Scientist: The target is a DUF2267 domain-containing protein from an Acidobacteriota bacterium: MKFTGFDLFDSTIQRTNSWLKELMTELNWSDHRKTYLAFRCVLHALRDHLPMNEAIHFGERLPLLIRGFYFDHWNPAGKPLVFRTRIEFLSALSDCLARDGQSAVDGEVLARAVFRLLDRKVTEGEIDDVRHLFPAAVLELWPPSLRAA

The starting design is a 71-residue minibinder: MLTEEQVQEIEKYADELAEKVKDDQEAERAGLAYLGRALALGANEEEIVEFGKRAEELVEEWQERLKKENQ

Co-folded model of the target and the binder:
Amino acid sequence: MKFTGFDLFDSTIQRTNSWLKELMTELNWSDHRKTYLAFRCVLHALRDHLPMNEAIHFGERLPLLIRGFYFDHWNPAGKPLVFRTRIEFLSALSDCLARDGQSAVDGEVLARAVFRLLDRKVTEGEIDDVRHLFPAAVLELWPPSLRAA
Amino acid sequence: MLTEEQVQEIEKYADELAEKVKDDQEAERAGLAYLGRALALGANEEEIVEFGKRAEELVEEWQERLKKENQ
Repeated sequence: MKFTGFDLFDSTIQRTNSWLKELMTELNWSDHRKTYLAFRCVLHALRDHLPMNEAIHFGERLPLLIRGFYFDHWNPAGKPLVFRTRIEFLSALSDCLARDGQSAVDGEVLARAVFRLLDRKVTEGEIDDVRHLFPAAVLELWPPSLRAA
Repeated sequence: MLTEEQVQEIEKYADELAEKVKDDQEAERAGLAYLGRALALGANEEEIVEFGKRAEELVEEWQERLKKENQ
């Protein structure tokens, strides 16, 4: 049931908390800022690999608060960045993590956790549209999950 | 957990947002920006809910101000 205009942000807050809590639980992290920065790095790597229209469409599937930092600092010039191998993808992720003071974070573990989160939170058809834009070697980090069952 | 300085930074940002709000849609976007700042500073689950309630109050205050200015 929908109430007064005082419910304006409730949905995006509930969804944002759910996403971050699930990610922290899977990674066994308790630091909210660490989680925010790491999640942002993976979302930025995904965004920067997608052609502009696909990056915009994927952003529309994110809760409004998460969408905000997904689009933060986006420079679409020179995009998409082509990641042909998972090492290229993980290197881009590692560079972002290092800039945020998080060099100790295991980028592969992080990327797999975020991809599993996206599989749970975004509808199958929409997430499959994003997946098919990655080469098979990168998709080793993002195998089809049992969430479709 | 946010420090006192971080909370003060978020509230100062709310004051800056308030000066720029010119219509109801801008008020709603400013409320989201306020919440986004709290999240970026590392607000935990309970804190973001509390800032959410505050953001709704701020948006209402800003929209009521605009109504009075139009009367």

Where do they meet?

Colleague: On a largely helical face of the target, with hydrophobic F9, I13, L64, L65 and F69 alongside N17, H32, R33 and Y36. The binder presents its second and third helices and the loop between them. Every structure and outcome here is a prediction, with no binding measured. Each variant swaps binder residues in the parent, the best design so far.

Scientist: What verdict would you give G42P?

Colleague: Strongly unfavourable; predicted binding falls sharply. Binder G42 lies in the loop, just brushing target H32 and R33. With proline, no reliable bound arrangement emerges. The turn may need a backbone shape that glycine alone adopts easily.

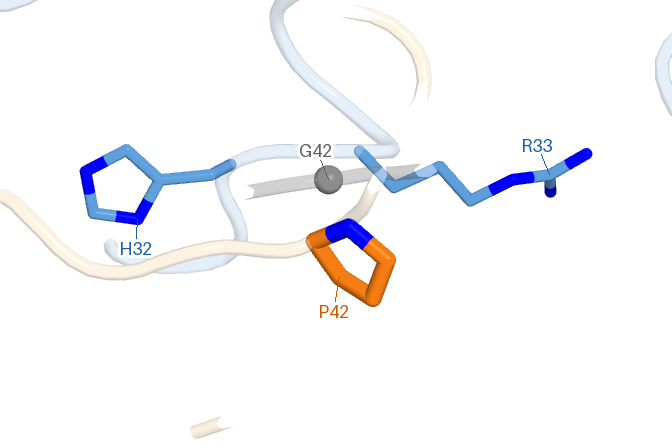
G42P laid onto the parent's pose near target H32 and R33, with the old residue gray, the new one orange and the target's residues blue. Only one of the repeated predictions is pictured each time, with dashes for its possible hydrogen bonds; the text goes by what most predictions agree on, which may be fewer bonds.

Scientist: Is the L41A variant going to bind worse?

Colleague: No, it's predicted to bind better, and it becomes the parent. Leucine and alanine both only graze target R33 from the end of helix 2, so the contacts don't explain the gain.

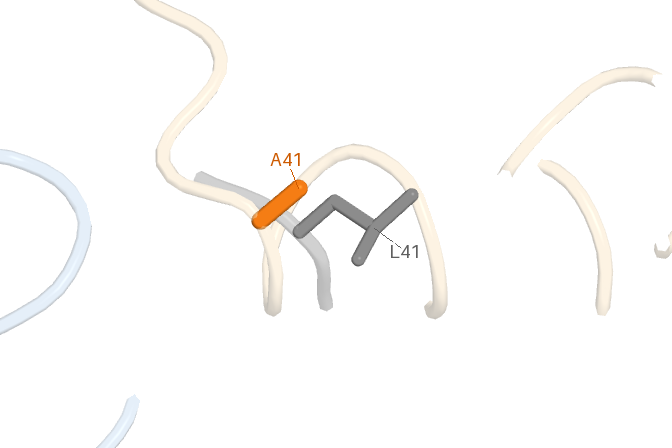
L41A, with no target residue close enough to be drawn.

Scientist: Say whether L39K/A40I/E56D/E60K raises binding.

Colleague: It doesn't; predicted binding drops steeply, with no dependable pose. In the parent's helix 2, L39 rests against target Y36, L65 and F69, and A40 against Y36. In helix 3, E56 meets target F9 and E60 skims K2. Putting lysine's charge among hydrophobic groups could be costly, but no swap is isolated.

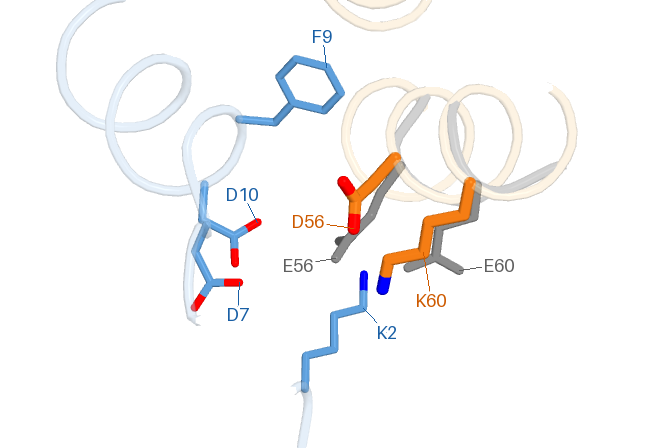
E56D and E60K laid onto the parent's pose, with target K2, D7, F9 and D10.

Scientist: How does E45S alter recognition of the target?

Colleague: Predicted recognition worsens greatly. At the start of helix 3, serine keeps glutamate's packing and backbone hydrogen bond with target N17, so the contacts leave the loss unexplained. Glutamate's charge might suit the nearby target K21.

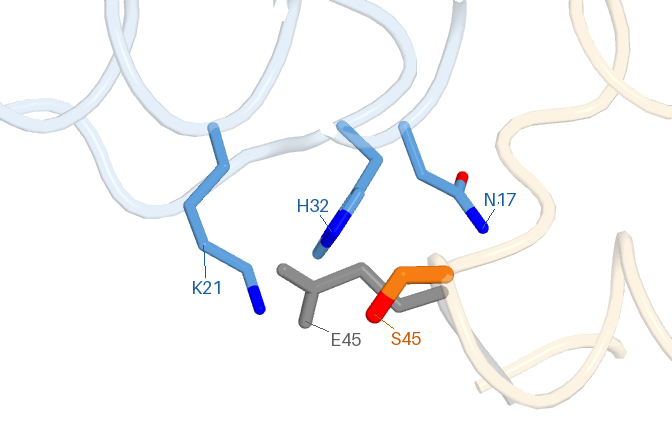
E45S with target N17, K21 and H32.

Scientist: How does L39M compare with the parent?

Colleague: It probably underperforms. Methionine keeps leucine's partners and adds target T16, while binder I48 picks up target I13. Extra contacts needn't mean a better fit, and this flexible chain may fill the pocket less snugly.

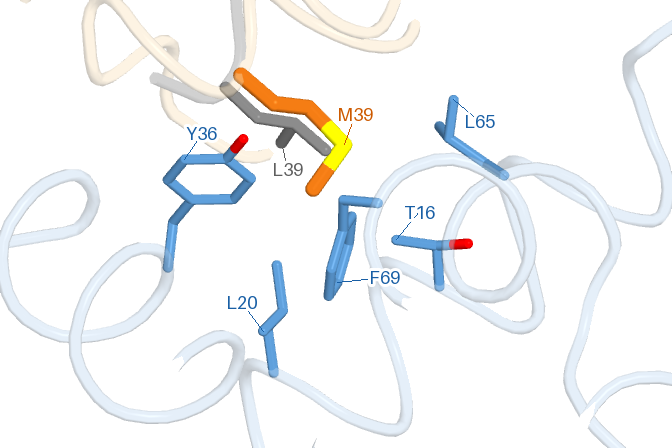
L39M with target T16, L20, Y36, L65 and F69.

Scientist: Your verdict on L39V/A40D/F51Y/E60K?

Colleague: Very unfavourable; modelled binding goes far down. The shorter V39 loses target L65. D40 adds a hydrogen bond to target Y36 and a salt bridge to R40, and K60 reaches F6. Position 51, in helix 3, has no lasting contact either way. Lost hydrophobic packing may outweigh the additions, though the swaps can't be separated.

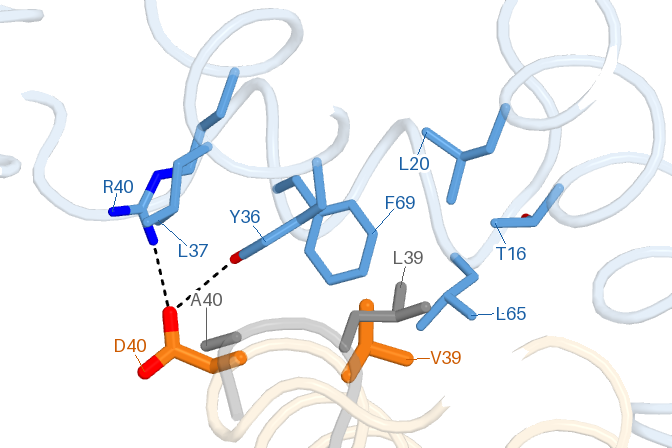
L39V and A40D with target residues including Y36, R40, L65 and F69.

Scientist: Will L32F/L39Y/A40Y/I48F bind worse?

Colleague: Yes, much worse in the prediction, and the binder docks differently. F32, in helix 2, trades target F9 and L65 for M1 and R67. Y39 leaves target Y36 and hydrogen-bonds to N17, Y40 lies against R33, and F48, in helix 3, meets F9, I13 and L65. Together the rings may be too bulky for the original fit.

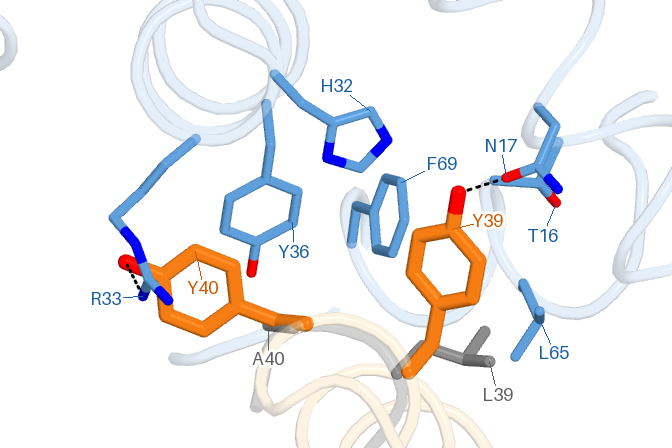
L39Y and A40Y, the old binder laid onto the new pose, with target residues including N17, R33 and Y36.

Scientist: Does L32M raise binding?

Colleague: No, it lowers predicted binding. Methionine retains leucine's contacts with target F9, L64 and L65 and adds T12. The contacts offer no clear cause, though ordering a more flexible chain may carry a cost.

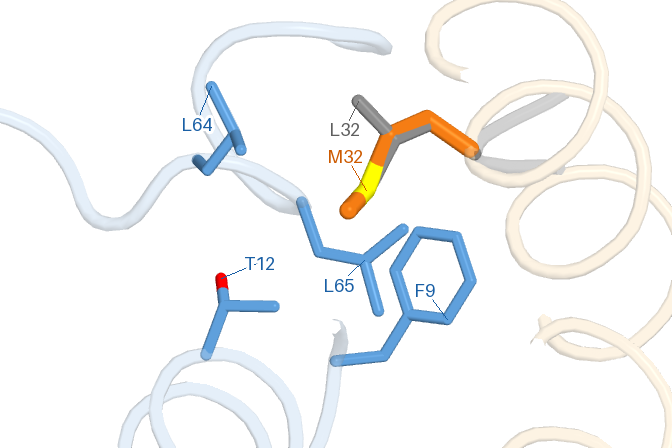
L32M with target F9, T12, L64 and L65.

Scientist: What does V49H do to recognition?

Colleague: Recognition is expected to worsen. Valine, in helix 3, only skims target I13 and N17. Histidine leans on I13 and hydrogen-bonds to N17, and binder E45 gains a salt bridge to target K21. Those gains may not repay the cost of taking a polar ring out of water.

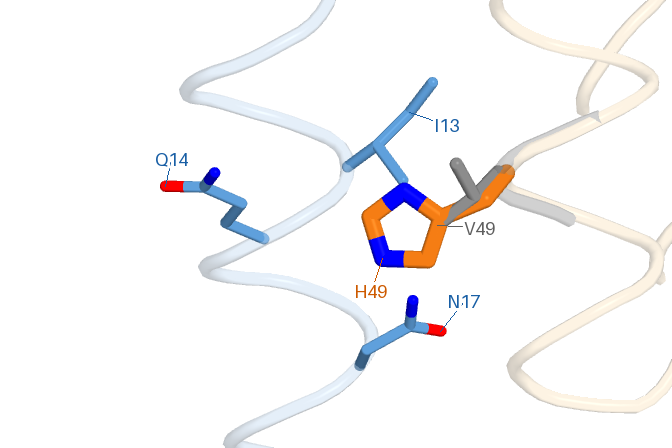
V49H with target I13, Q14 and N17.

Scientist: Evaluate G36I against the parent.

Colleague: It probably outperforms it, and becomes the new parent. Glycine, in helix 2, hardly reaches target Y36 and L65, whereas isoleucine nestles against L65, G68 and F69. It seems to fill a vacant hydrophobic space, and replacing glycine may also steady the helix.

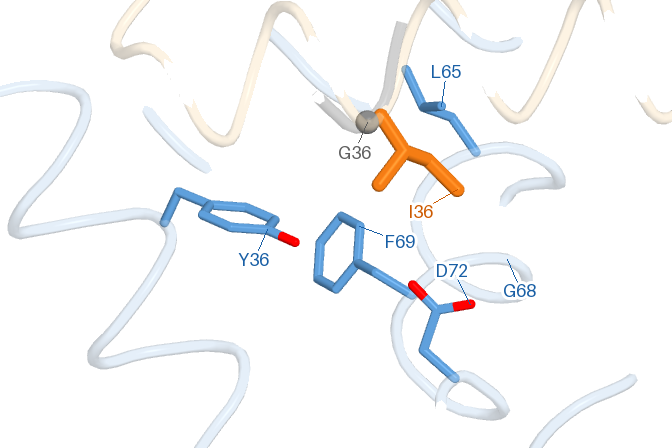
G36I with target Y36, L65, G68, F69 and D72.

Scientist: What's the verdict on A40E?

Colleague: Neutral; predicted binding is about flat, so the parent stays. Glutamate keeps alanine's backbone hydrogen bond to target R33 and its contact with Y36, and adds a salt bridge to R40. Such pairs often gain little, because water already satisfies both charges.

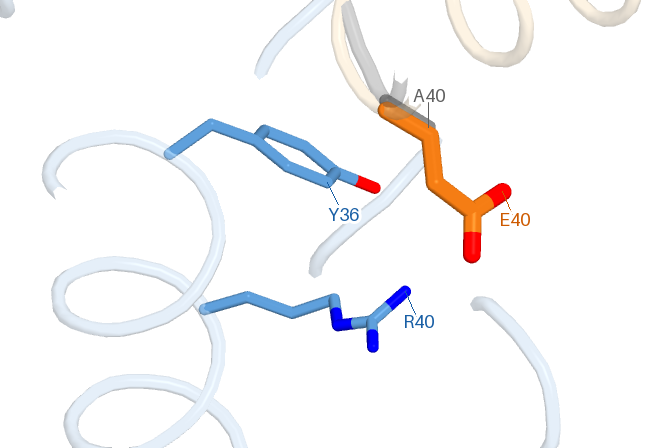
A40E with target Y36 and R40.

Scientist: Is E60K going to bind worse?

Colleague: No, about equally in the prediction, and it isn't kept. Glutamate only brushes target F6, and lysine finds no lasting partner. The position seems too peripheral for its charge to matter much.

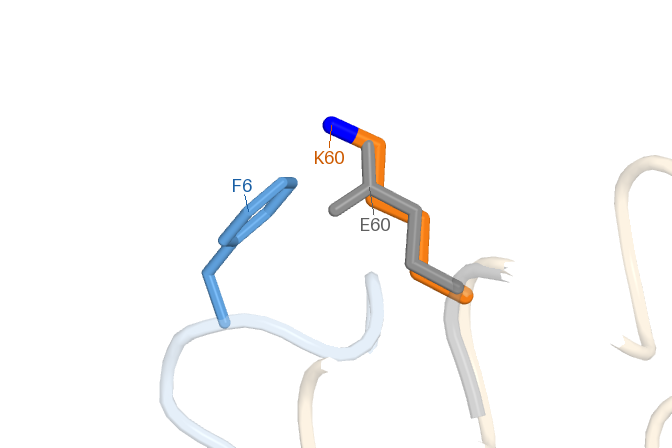
E60K with target F6.

Scientist: Say whether G31Y raises binding.

Colleague: It doesn't; computed binding falls a long way. Glycine, in helix 2, just grazes target F9. Tyrosine presses against it, but the binder shifts: its A55 and E56 lose F9, and its A40 loses target Y36. There appears to be no room for the ring.

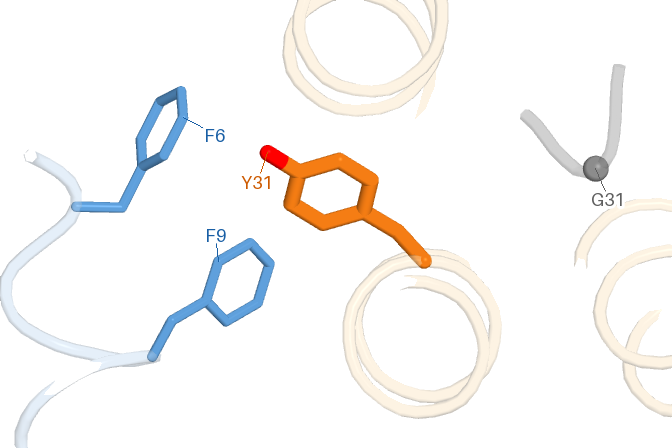
G31Y, the old binder laid onto the new pose, with target F6 and F9.

Scientist: How does L39I alter recognition?

Colleague: Modelled recognition worsens. Isoleucine holds target Y36 and L65 but loses F69, although binder I48 gains target I13. It is the same size as leucine, so branching nearer the backbone presumably gives a poorer shape.

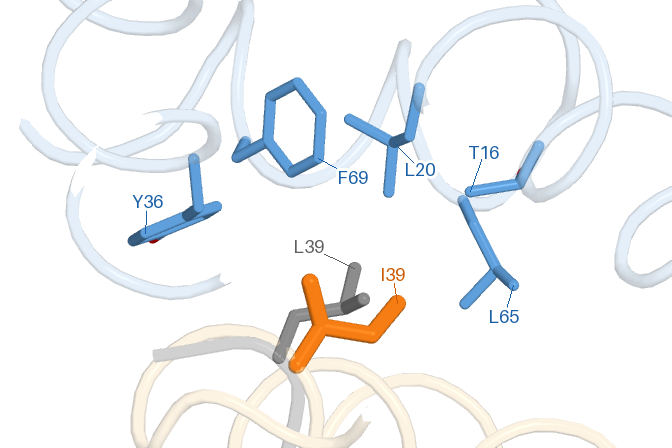
L39I with target T16, L20, Y36, L65 and F69.

Scientist: How does G31M measure up to the parent?

Colleague: It probably falls far short. Methionine also contacts target F9 and shifts the pose. Binder L35 and A55 lose F9, and binder N44 loses target H32. Even a flexible chain seems to crowd the space that glycine leaves for F9.

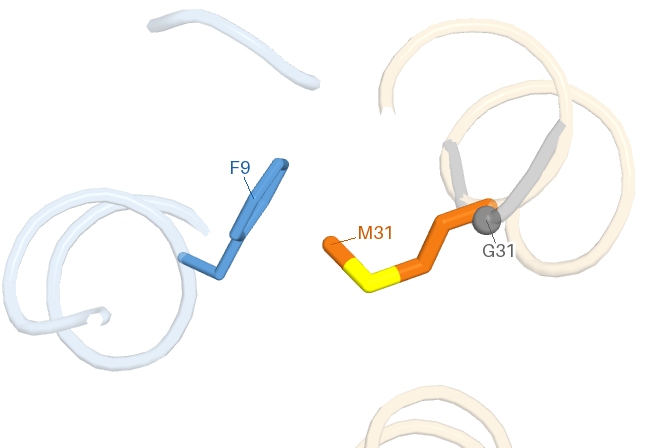
G31M with target F9.

Scientist: And your verdict on G42S?

Colleague: Strongly unfavourable for predicted binding, with no trustworthy pose. Serine is small, and glycine makes only slight contact with target H32 and R33. Taken with proline, that suggests the loop depends on glycine's backbone freedom.

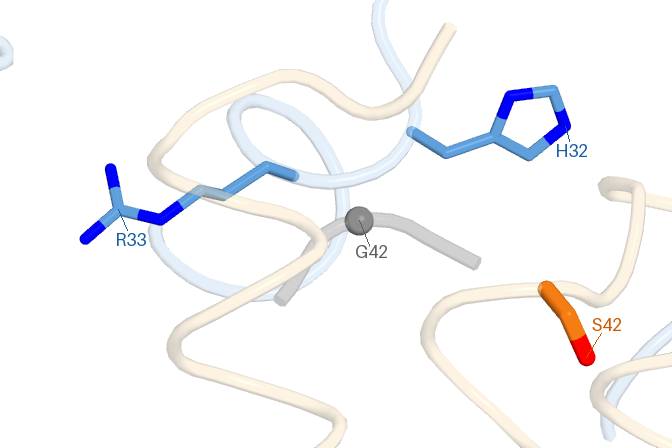
G42S laid onto the parent's pose, with target H32 and R33.

Scientist: Will L32E/G42F/A43E/E45K bind worse?

Colleague: Yes, far worse by prediction, and no convincing complex forms. It puts a charge where L32 meets target L64 and L65, removes the loop glycine, adds a charge where loop residue A43 skims target H32, and reverses the charge beside target N17. Any of these could contribute.

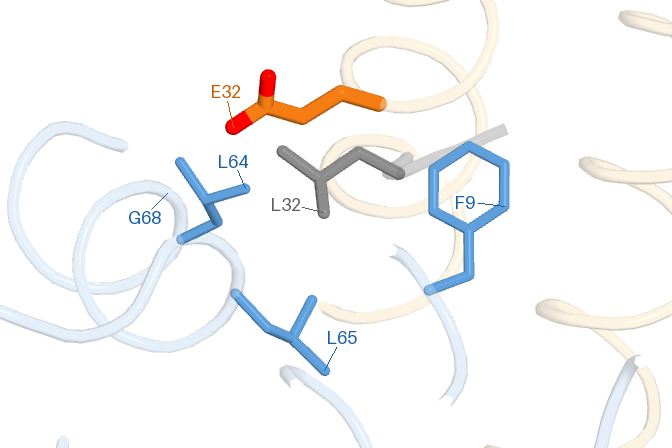
L32E with target F9, L64, L65 and G68.

Scientist: Does L32Y/A40E/I48L/E60K raise binding?

Colleague: It does in the prediction, and all four carry forward. Y32 adds target F9 to L64 and L65, and L48 settles on I13, which isoleucine only brushed. E40 bridges to target R40, though near the like-charged D72, and K60 rests on F6. Binder E56 loses target F9 but hydrogen-bonds to D7's backbone. A40E and E60K were each neutral alone, which hints at the packing at 32 and 48, but neither is isolated.

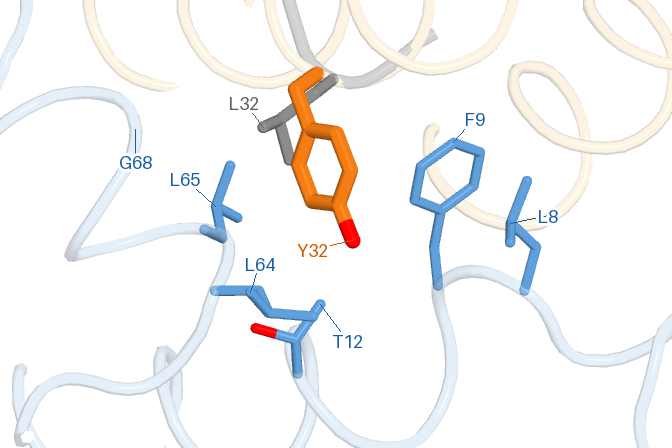
L32Y with target residues including F9, L64 and L65.

Scientist: How does L39R affect recognition?

Colleague: Predicted recognition deteriorates sharply, leaving no reliable pose. Arginine brings a long, charged chain to leucine's place among target Y36, L65 and F69, where burying it is probably costly.

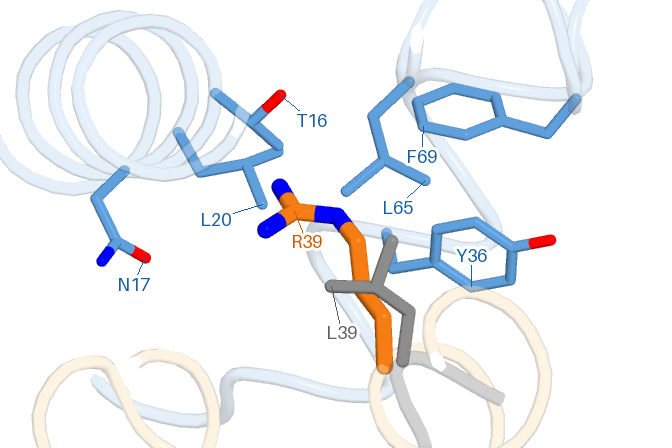
L39R laid onto the parent's pose, with target residues including Y36, L65 and F69.

Scientist: Which design is best overall?

Colleague: The one carrying L32Y/G36I/A40E/L41A/I48L/E60K. It is predicted to bind far better than the start, with a confidently modelled interface: MLTEEQVQEIEKYADELAEKVKDDQEAERAGYAYLIRALEAGANEEELVEFGKRAEELVKEWQERLKKENQ

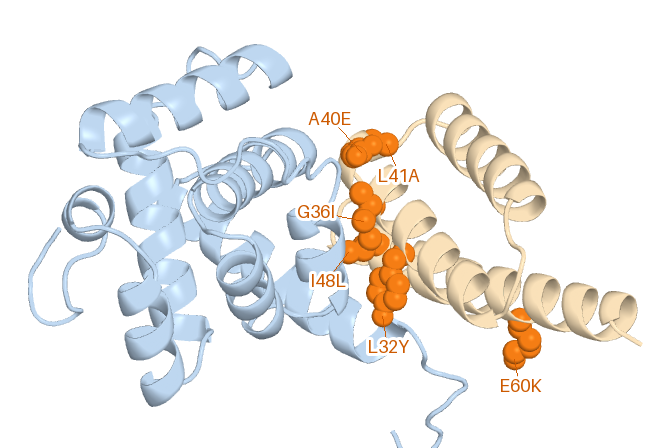
The final complex, target pale blue and binder pale orange, with side chains that differ from the start as orange spheres.

Scientist: So what does this target want from a binder?

Colleague: The predictions favour a closely fitted hydrophobic face. Binder L39 suits target Y36, L65 and F69 better than methionine, isoleucine or arginine, and I36 fills the space by target G68 and F69. Binder Y32, L35, L48, A55 and V59 cover the patch formed by target F9, I13, L64 and L65, though none was shown individually to help.

They also favour glycine at binder positions 31 and 42, alanine over leucine at 41, and glutamate at 45, beside target N17. Charge changes at 40 and 60 do little alone. Avoid bulk at 31, methionine at 32, histidine at 49, charge in the hydrophobic patch and many new rings at once. Extra contacts often accompany weaker predicted binding here, so fit appears to matter more than their number.